Nanobody edits against a TlpA family protein disulfide reductase from Neolewinella litorea

Target sequence: MVFVNFWAEWCPPCLAEMPGIDRLYRDFADDERVAFLLVNVDADFRKGREWVERRGFAFPIYHLRGPLPGELEATSLPTTYVLGPAGEVLLVHRGMADYDTREFRERLDHLADEVAGAR

Starting nanobody (VHH) sequence: QVQLVESGGGLVQAGGSLRLSCAASRRLFRFYNMAWFRQAPGKEREFVAKISSSGSSTTYGDSVKGRFTISRDNAEYLVYLQMDSLKPEDTAVYYCAASVHLDAPSAAEEYNYWGQGTQVTVSS

Backbone model:
């Protein structure tokens, strides 16, 4: 199961949610059921990389290098998906959110269990 | 794959009550936001009611507020629409829908899975 977030260094609401995403990531970092994919869409990836390095965030970042696969879209930022093992969309949110909550942690945990149990 | 099947439609007199049910085919149902929409012949599909995945938040269209109640049973993968004080203008095909959006949307285009619909006819 993959938590996917599309962001850019020029996007203030993207940057505002990153501390919460970092705390969420740290709680799931050793959880083999969940991977985190923080996809930077800046034309110059150095801006996003340097911004994350200056803040000391633990999550890995990736650079978007082409068109998005399948049904995914990032026409607005930030956009967040949770994807199942077959690439199915389990959750989508457009705009800023607080993912650093008990409710969202419980939702991720339950989604990961249901996906694993569906095998 | 999520599959939704509505039931409980039929003919009822004005002022009567009817309960619609929506059955889902997947365990992931409890993580979907659910809604009811309706469509009368020659009209656009209209938002009726929505319920959050936990069942803690509900919202109603203005034309049904105070008369209709949405609820869910996540253990049985069921969503209900209790329709009270029915009027002839409530006559439509009623659709159950599921959304993967974090918050339950009211726009039909934000719903990912749809049932085939059930006919409700309210006679005067």
């Amino acid at each position: 199961m993959v938590f996917v977030n599309f962001w850019a260094e020029w996007c203030p609401p993207c940057l505002a949610e990153m501390p919460g995403i970092d705390r969420l990531y740290r709680d799931f970092a050793d959880d083999e059921r969940v991977a985190f994919l923080l996809v930077n869409v800046d034309a110059d990836f150095r801006k996003g990389r340097e911004w994350v390095e200056r803040r000391g965030f633990a999550f890995p970042i990736y650079h978007l290098r082409g068109p998005l696969p399948g049904e995914l879209e990032a026409t607005s930022l930030p956009t967040t998906y949770v994807l199942g093992p077959a690439g199915e969309v389990l959750l989508v949110h457009r705009g800023m959110a607080d993912y650093d909550t008990r409710e969202f942690r419980e939702r991720l945990d339950h989604l990961a269990d249901e996906v694993a149990g569906a095998r | 794959q999520v599959q939704l099947v509505e039931s409980g439609g039929g003919l009822v007199q004005a002022g009567g009550s009817l309960r619609l049910s929506c059955a889902a085919s997947r365990r992931l149902f409890r993580f979907y936001n659910m809604a009811w929409f309706r469509q009368a012949p020659g009209k656009e599909r209209e938002f009726v009611a929505k319920i959050s995945s936990s069942g803690s938040s509900t919202t109603y269209g203005d034309s049904v507020k105070g008369r209709f109640t949405i609820s869910r049973d996540n253990a049985e993968y069921l969503v209900y629409l209790q329709m009270d004080s029915l009027k002839p203008e409530d006559t439509a095909v009623y659709y159950c829908a599921a959304s993967v959006h974090l918050d339950a949307p009211s726009a039909a285009e934000e719903y990912n899975y749809w049932g085939q619909g059930t006919q409700v006819t309210v006679s005067s």

The modelled site comprised a target strand running from Leu90 to Arg94, the loop residue Val89 just before it, and one face of a nearby helix. In the starting binder, CDR3 lay along the strand, where Val100 and Leu102 made backbone hydrogen bonds with target Val92. CDR1 met the helix through Arg27, Leu28 and Phe31. Numbering is sequential along each chain and follows no antibody scheme.

All structures and binding outcomes here were computed, not measured. Each mutant was built on the best design so far, called the incumbent, and compared with it.

1. The p.Phe31Lys variant was dropped, with binding predicted to be worse. In CDR1, Phe31 had rested against Arg107, His110 and Leu111 of the target helix and made a backbone hydrogen bond to Arg107. The mutant could not be placed reliably, so its contacts were unknown. A positive charge was plausibly unwelcome between an arginine and a nonpolar leucine.

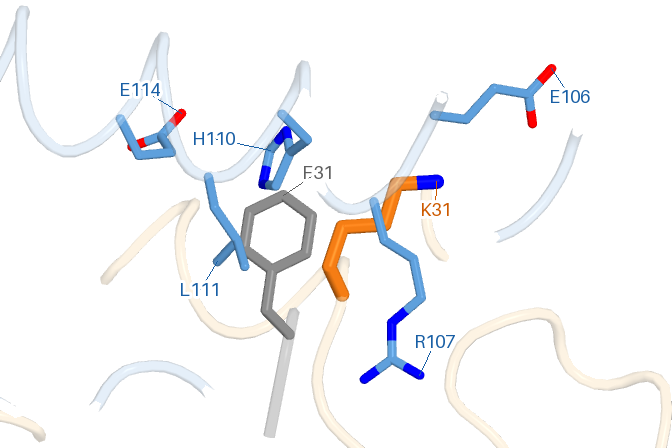
The p.Phe31Lys edit near target Arg107, His110 and Leu111, with the old side chain gray, the new one orange and target residues blue. Here and below, any dashes link polar atoms that lie close in one sampled model; the text goes by what most predictions agree on, which may be fewer bonds.

2. The p.Val100Ser mutation severely compromised predicted affinity. Binder Val100 had packed against target Val89 and Leu90 while its backbone paired with Val92. No dependable model of the serine complex emerged. Serine is small, polar and less inclined than valine to form a strand, so both the packing and the pairing may have suffered.

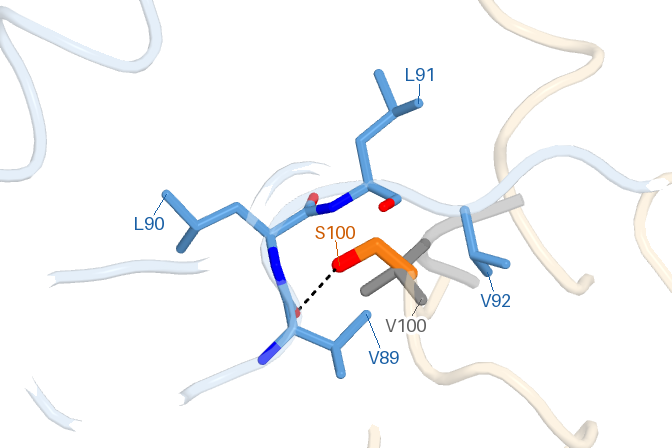
The p.Val100Ser edit with target residues Val89 to Val92.

3. With p.Val100Phe applied, modelled binding was reduced. Phenylalanine kept this CDR3 position hydrophobic, but the binder's placement became uncertain. Backbone pairing holds two chains close together, which probably left too little room for a rigid ring where valine had met target Val89 and Leu90.

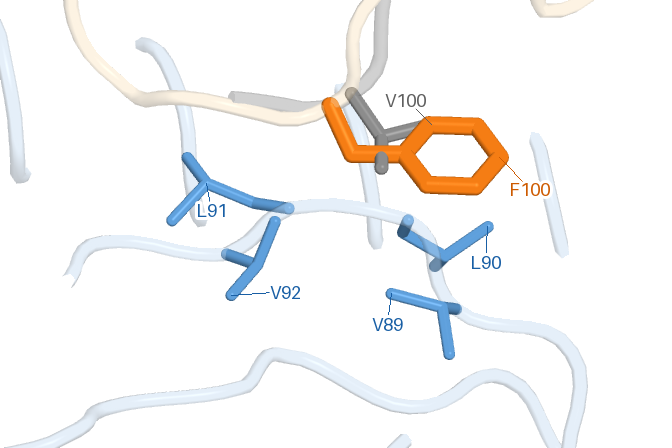
The p.Val100Phe edit beside target Val89, Leu90, Leu91 and Val92.

4. The binder with p.Val100Met was predicted to underperform the incumbent. It too lacked a trustworthy pose, although methionine is nonpolar and can bend around obstacles. Together, the three substitutions suggested that this stretch of target strand suited the compact, beta-branched shape of valine, and that hydrophobicity alone was insufficient.

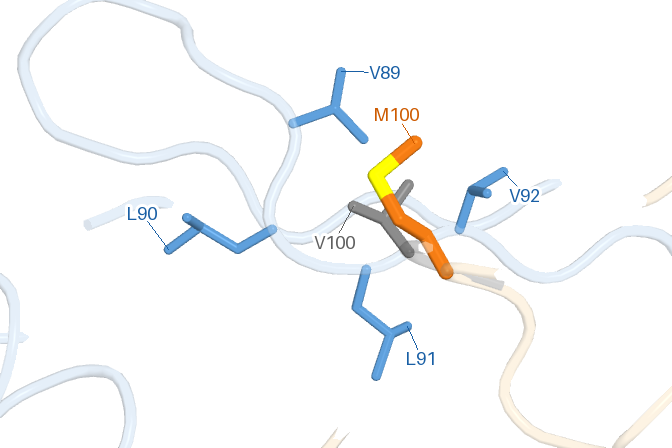
The p.Val100Met edit alongside the target segment from Val89 to Val92.

5. The p.Leu102Phe variant was set aside as a weaker predicted binder. Leu102 in CDR3 had paired its backbone with target Val92 and tucked its side chain against His93 and Phe104, between strand and helix. The model did not settle on a pose for the mutant. A broad, flat ring may have fitted that space less well than leucine.

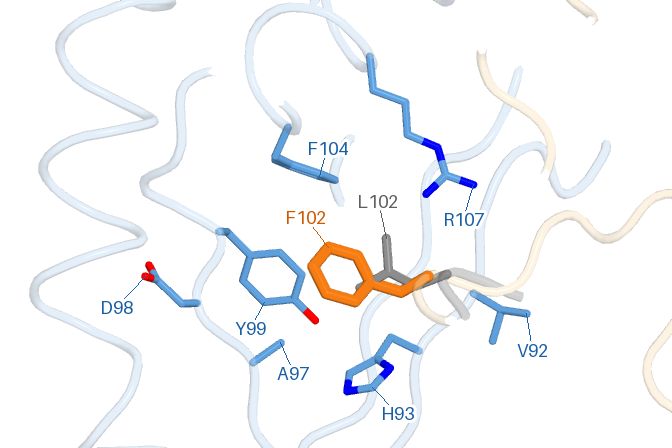
The p.Leu102Phe edit among target residues including Val92, His93 and Phe104.

6. The p.Arg27Ile mutation lowered computed affinity. Arg27 in CDR1 had formed a salt bridge with Glu114 on the target helix, and the mutant gave no reliable complex to inspect. Isoleucine has neither a charge nor a side-chain hydrogen bond donor, so the loss of that polar link was the likely cost.

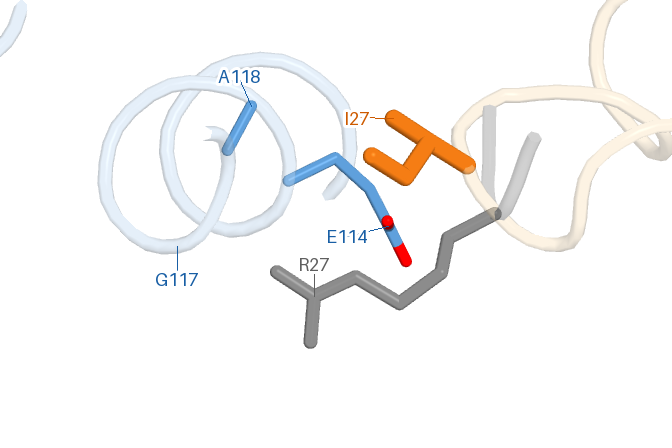
The p.Arg27Ile edit near target Glu114, Gly117 and Ala118.

7. With p.His101Leu applied, binding was expected to weaken. Binder His101 had leaned on target Val92, between the two CDR3 residues that paired with the strand. Leucine might seem a natural partner for valine, yet the mutant's pose was unresolved. The histidine's flat shape or polarity may have mattered, but the contacts did not explain the result.

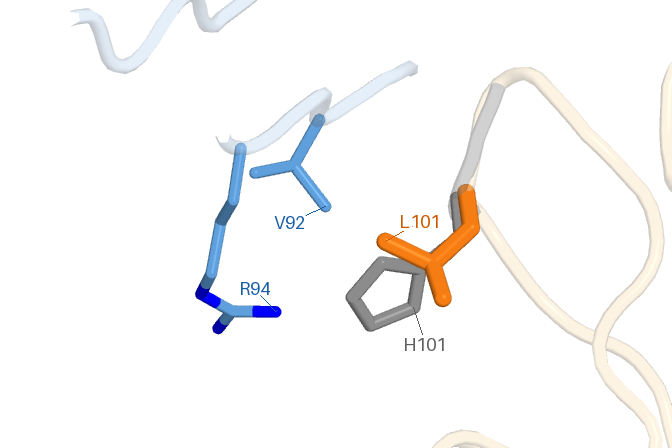
The p.His101Leu edit with target Val92 and Arg94.

8. The binder with p.Ser53Trp was predicted to outbind the incumbent, and it took over that role. Ser53 in CDR2 had only grazed target Arg107. Trp53 packed against both Arg107 and Glu103, and made a hydrogen bond to the glutamate. Tryptophan probably suited this charged helix face because its ring can cover the aliphatic stems of long side chains while its NH serves as a donor.

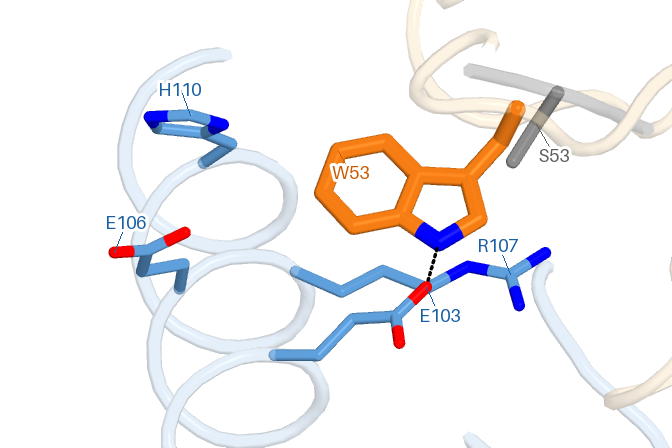
The p.Ser53Trp edit facing target Glu103, Glu106, Arg107 and His110.

9. The p.Leu28Phe variant brought no real gain or loss in predicted binding and was not kept. Leu28 in CDR1 had packed against target Glu114, whereas Phe28 also reached Leu90 on the strand and Val115 on the helix. The wider nonpolar contact looked favorable, and the contacts alone did not show why it yielded no advantage.

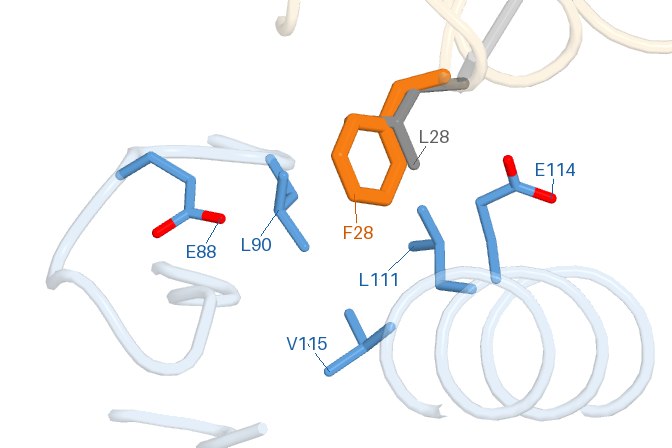
The p.Leu28Phe edit near target Leu90, Leu111, Glu114 and Val115.

10. The p.Leu102Pro mutation sharply cut predicted affinity. In the incumbent, Leu102 packed against target Leu91, His93 and Phe104, with backbone hydrogen bonds to Val92 and Arg107. No credible pose was found with proline. It lacks a backbone NH and constrains the chain, so it probably disrupted strand pairing as well as giving up leucine's reach.

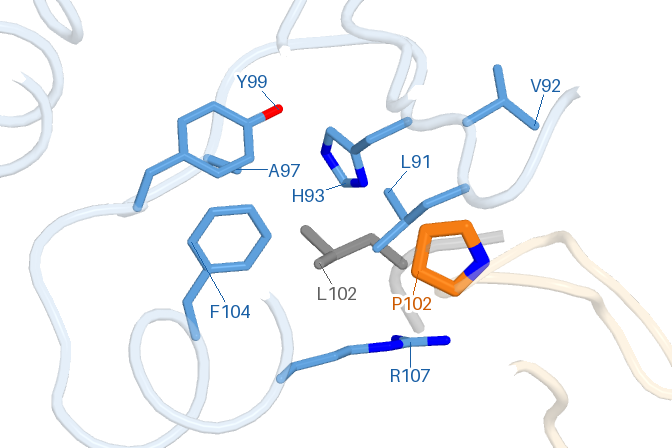
The p.Leu102Pro edit with target Leu91, Val92, His93, Phe104 and Arg107.

11. With p.Leu102Ser applied, computed binding fell steeply. Serine could in principle have kept the backbone bonds to target Val92 and Arg107, but the complex was again poorly defined. This pointed to the leucine side chain itself as important: a small hydroxyl group would leave the space beside Leu91 and Phe104 unfilled.

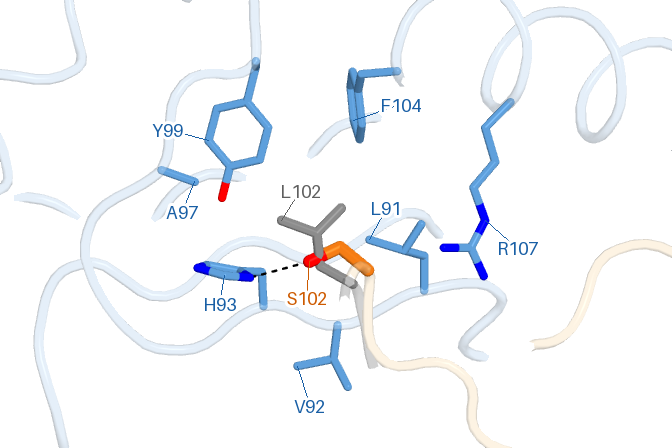
The p.Leu102Ser edit amid target Leu91, His93, Tyr99 and Phe104.

12. The binder with p.Ser54His roughly matched the incumbent in predicted binding and was not adopted. Ser54 in CDR2 had made only glancing contact with target Glu103. His54 packed against that glutamate and hydrogen-bonded to it, but binder Trp53 lost its own packing there. The neighbors seemed to compete for the same residue, trading one contact for another.

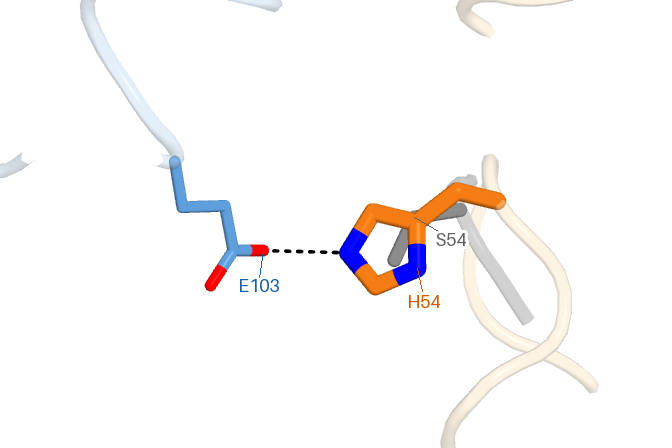
The p.Ser54His edit next to target Glu103.

13. The p.Ser56Arg variant left predicted binding about level, so the incumbent stayed. Ser56 in CDR2 had just brushed target Glu103, while Arg56 formed a salt bridge with Glu106. Ion pairs near the edge of an interface often add little, because water already solvates both charges and a flexible side chain must be held still. That may have applied here.

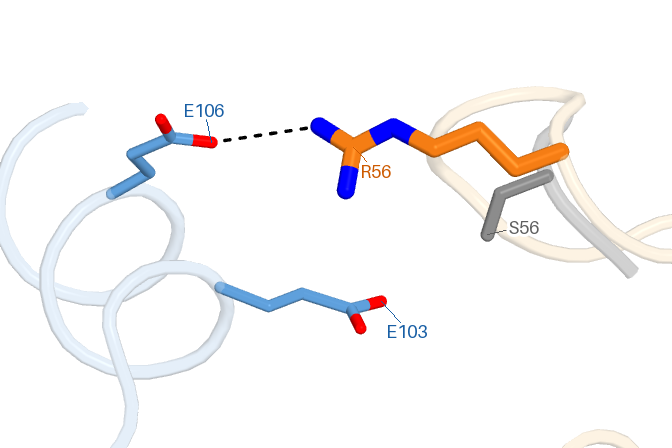
The p.Ser56Arg edit with target Glu103 and Glu106.

14. The p.Phe31Thr mutation greatly boosted predicted affinity and was carried forward with Trp53. Thr31 kept the backbone hydrogen bond to target Arg107 and the packing against His110 and Leu111, giving up the phenylalanine's contact with Glu114. Elsewhere in the binder, Arg30 now packed against His110, and Trp53 extended to Glu106 and His110. The smaller side chain apparently let CDR1 and CDR2 settle more closely on the helix. In that light, the earlier lysine result more likely reflected length or charge than the missing ring.

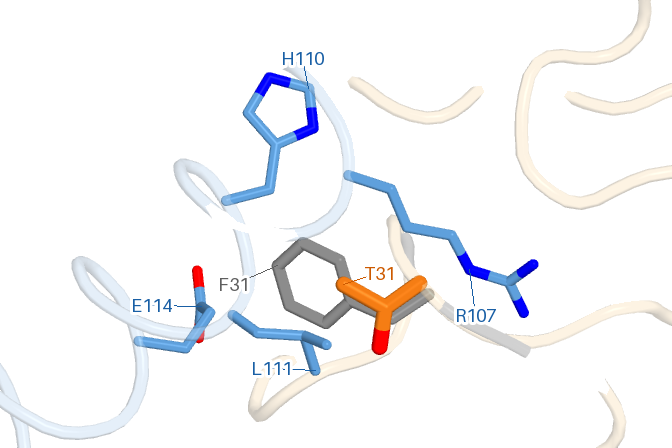
The p.Phe31Thr edit against target Arg107, His110, Leu111 and Glu114.

15. With p.Asn33Tyr applied, modelled binding was greatly reduced. Like the asparagine it replaced in CDR1, Tyr33 scarcely reached target Arg107. Meanwhile, binder Arg30 lost its packing against His110, and binder His101 lost a backbone hydrogen bond to Arg107. The bulky ring probably displaced the surrounding loops while adding no useful contact of its own.

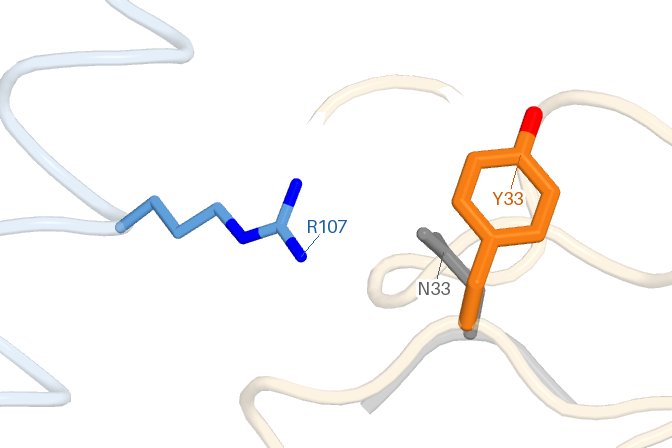
The p.Asn33Tyr edit beside target Arg107.

16. The binder with p.Trp53Gln fell short of the incumbent in predicted binding. Trp53 had spanned target Glu103, Glu106, Arg107 and His110, with a hydrogen bond to Glu103. Gln53 retained only the packing against Arg107, and binder Thr31 also lost touch with His110. Glutamine can donate hydrogen bonds too, so the broad indole surface seemed to be what set tryptophan apart.

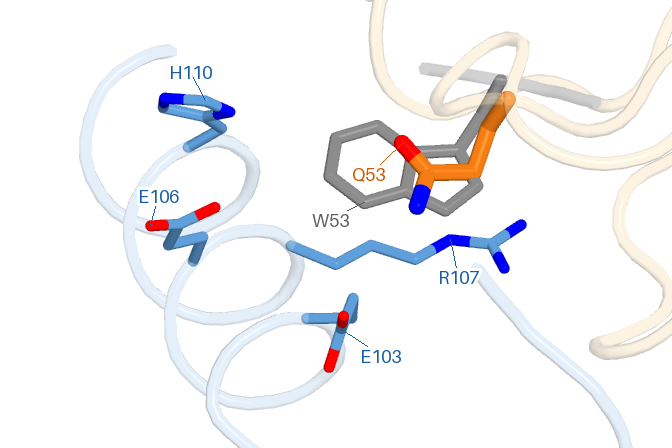
The p.Trp53Gln edit opposite target Glu103, Glu106, Arg107 and His110.

17. The p.Leu28Phe variant, now built on the Thr31 design, was predicted to bind better and became the incumbent. Leu28 had packed against target Leu111 and Glu114, with a backbone hydrogen bond to the latter. Phe28 gave up that bond but added packing against Leu90 and Val115, bridging strand and helix. Binder Arg27 gained contact with Ala118, and binder Val100 with Leu91. The same edit had been neutral alongside Phe31, which suggested that the smaller Thr31 allowed the ring to seat productively.

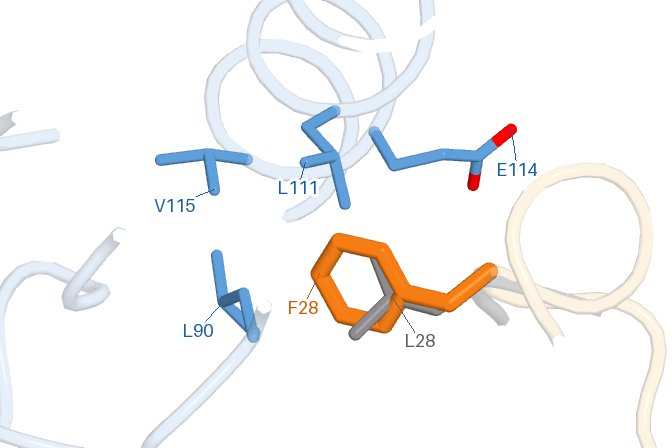
The p.Leu28Phe edit among target Leu90, Leu111, Glu114 and Val115.

18. The p.Phe28Ile mutation weakened predicted affinity and was not retained. Ile28 touched only target Glu114, losing the nonpolar patch of Leu90, Leu111 and Val115. Binder Leu102 picked up contact with Leu91, but the contacts of Arg27 with Ala118 and of Val100 with Leu91 disappeared. Isoleucine, like leucine, appeared too short to bridge the patch.

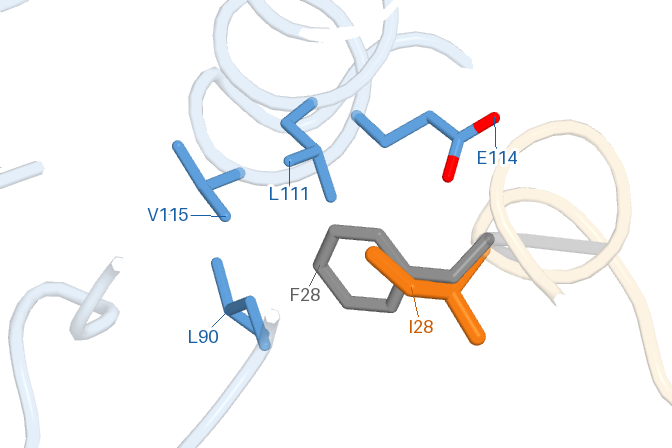
The p.Phe28Ile edit with target Leu90, Leu111, Glu114 and Val115.

The best design overall was p.Leu28Phe + p.Phe31Thr + p.Ser53Trp. It had a confidently modelled interface and was predicted to bind far better than the starting nanobody.

Final sequence: QVQLVESGGGLVQAGGSLRLSCAASRRFFRTYNMAWFRQAPGKEREFVAKISWSGSSTTYGDSVKGRFTISRDNAEYLVYLQMDSLKPEDTAVYYCAASVHLDAPSAAEEYNYWGQGTQVTVSS

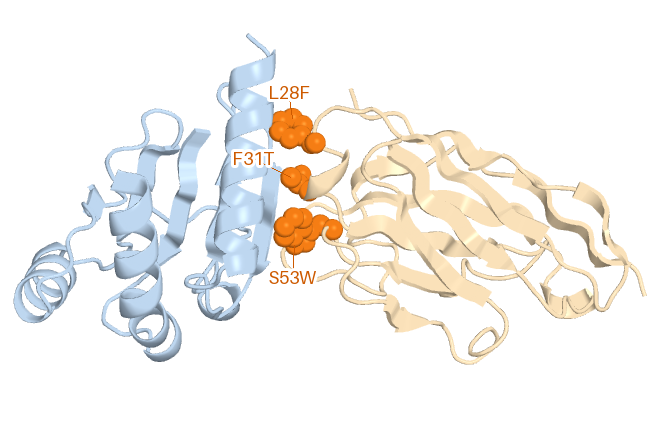
The whole final complex, with the target pale blue, the binder pale orange and the side chains that differ from the start as orange spheres.

On the target strand, the predictions favored a CDR3 that paired its backbone with Val92 through closely fitted side chains. Binder position 100 called for compact, branched valine against target Leu90 and Leu91, and position 102 for leucine against His93, Tyr99 and Phe104. Small polar residues at either position, or proline at 102, carried large predicted penalties, and the longer or bulkier hydrophobes tried also fared worse. Histidine was preferred to leucine at 101.

On the target helix, the predictions favored tryptophan at binder position 53, spread from Glu103 to His110. They also favored a small, uncharged threonine at 31, combined with phenylalanine at 28 to reach the patch around Leu90, Leu111 and Val115. Arginine was worth keeping at 27, where it ended up hydrogen-bonded to the backbone of target Glu114, and binder Arg30 packed against and hydrogen-bonded to His110. Added polar contacts from positions 54 and 56 offered no clear predicted benefit. The choices to avoid along this helix were lysine at 31, isoleucine at 27 or 28, a smaller residue in place of Trp53, and above all a bulky tyrosine at 33.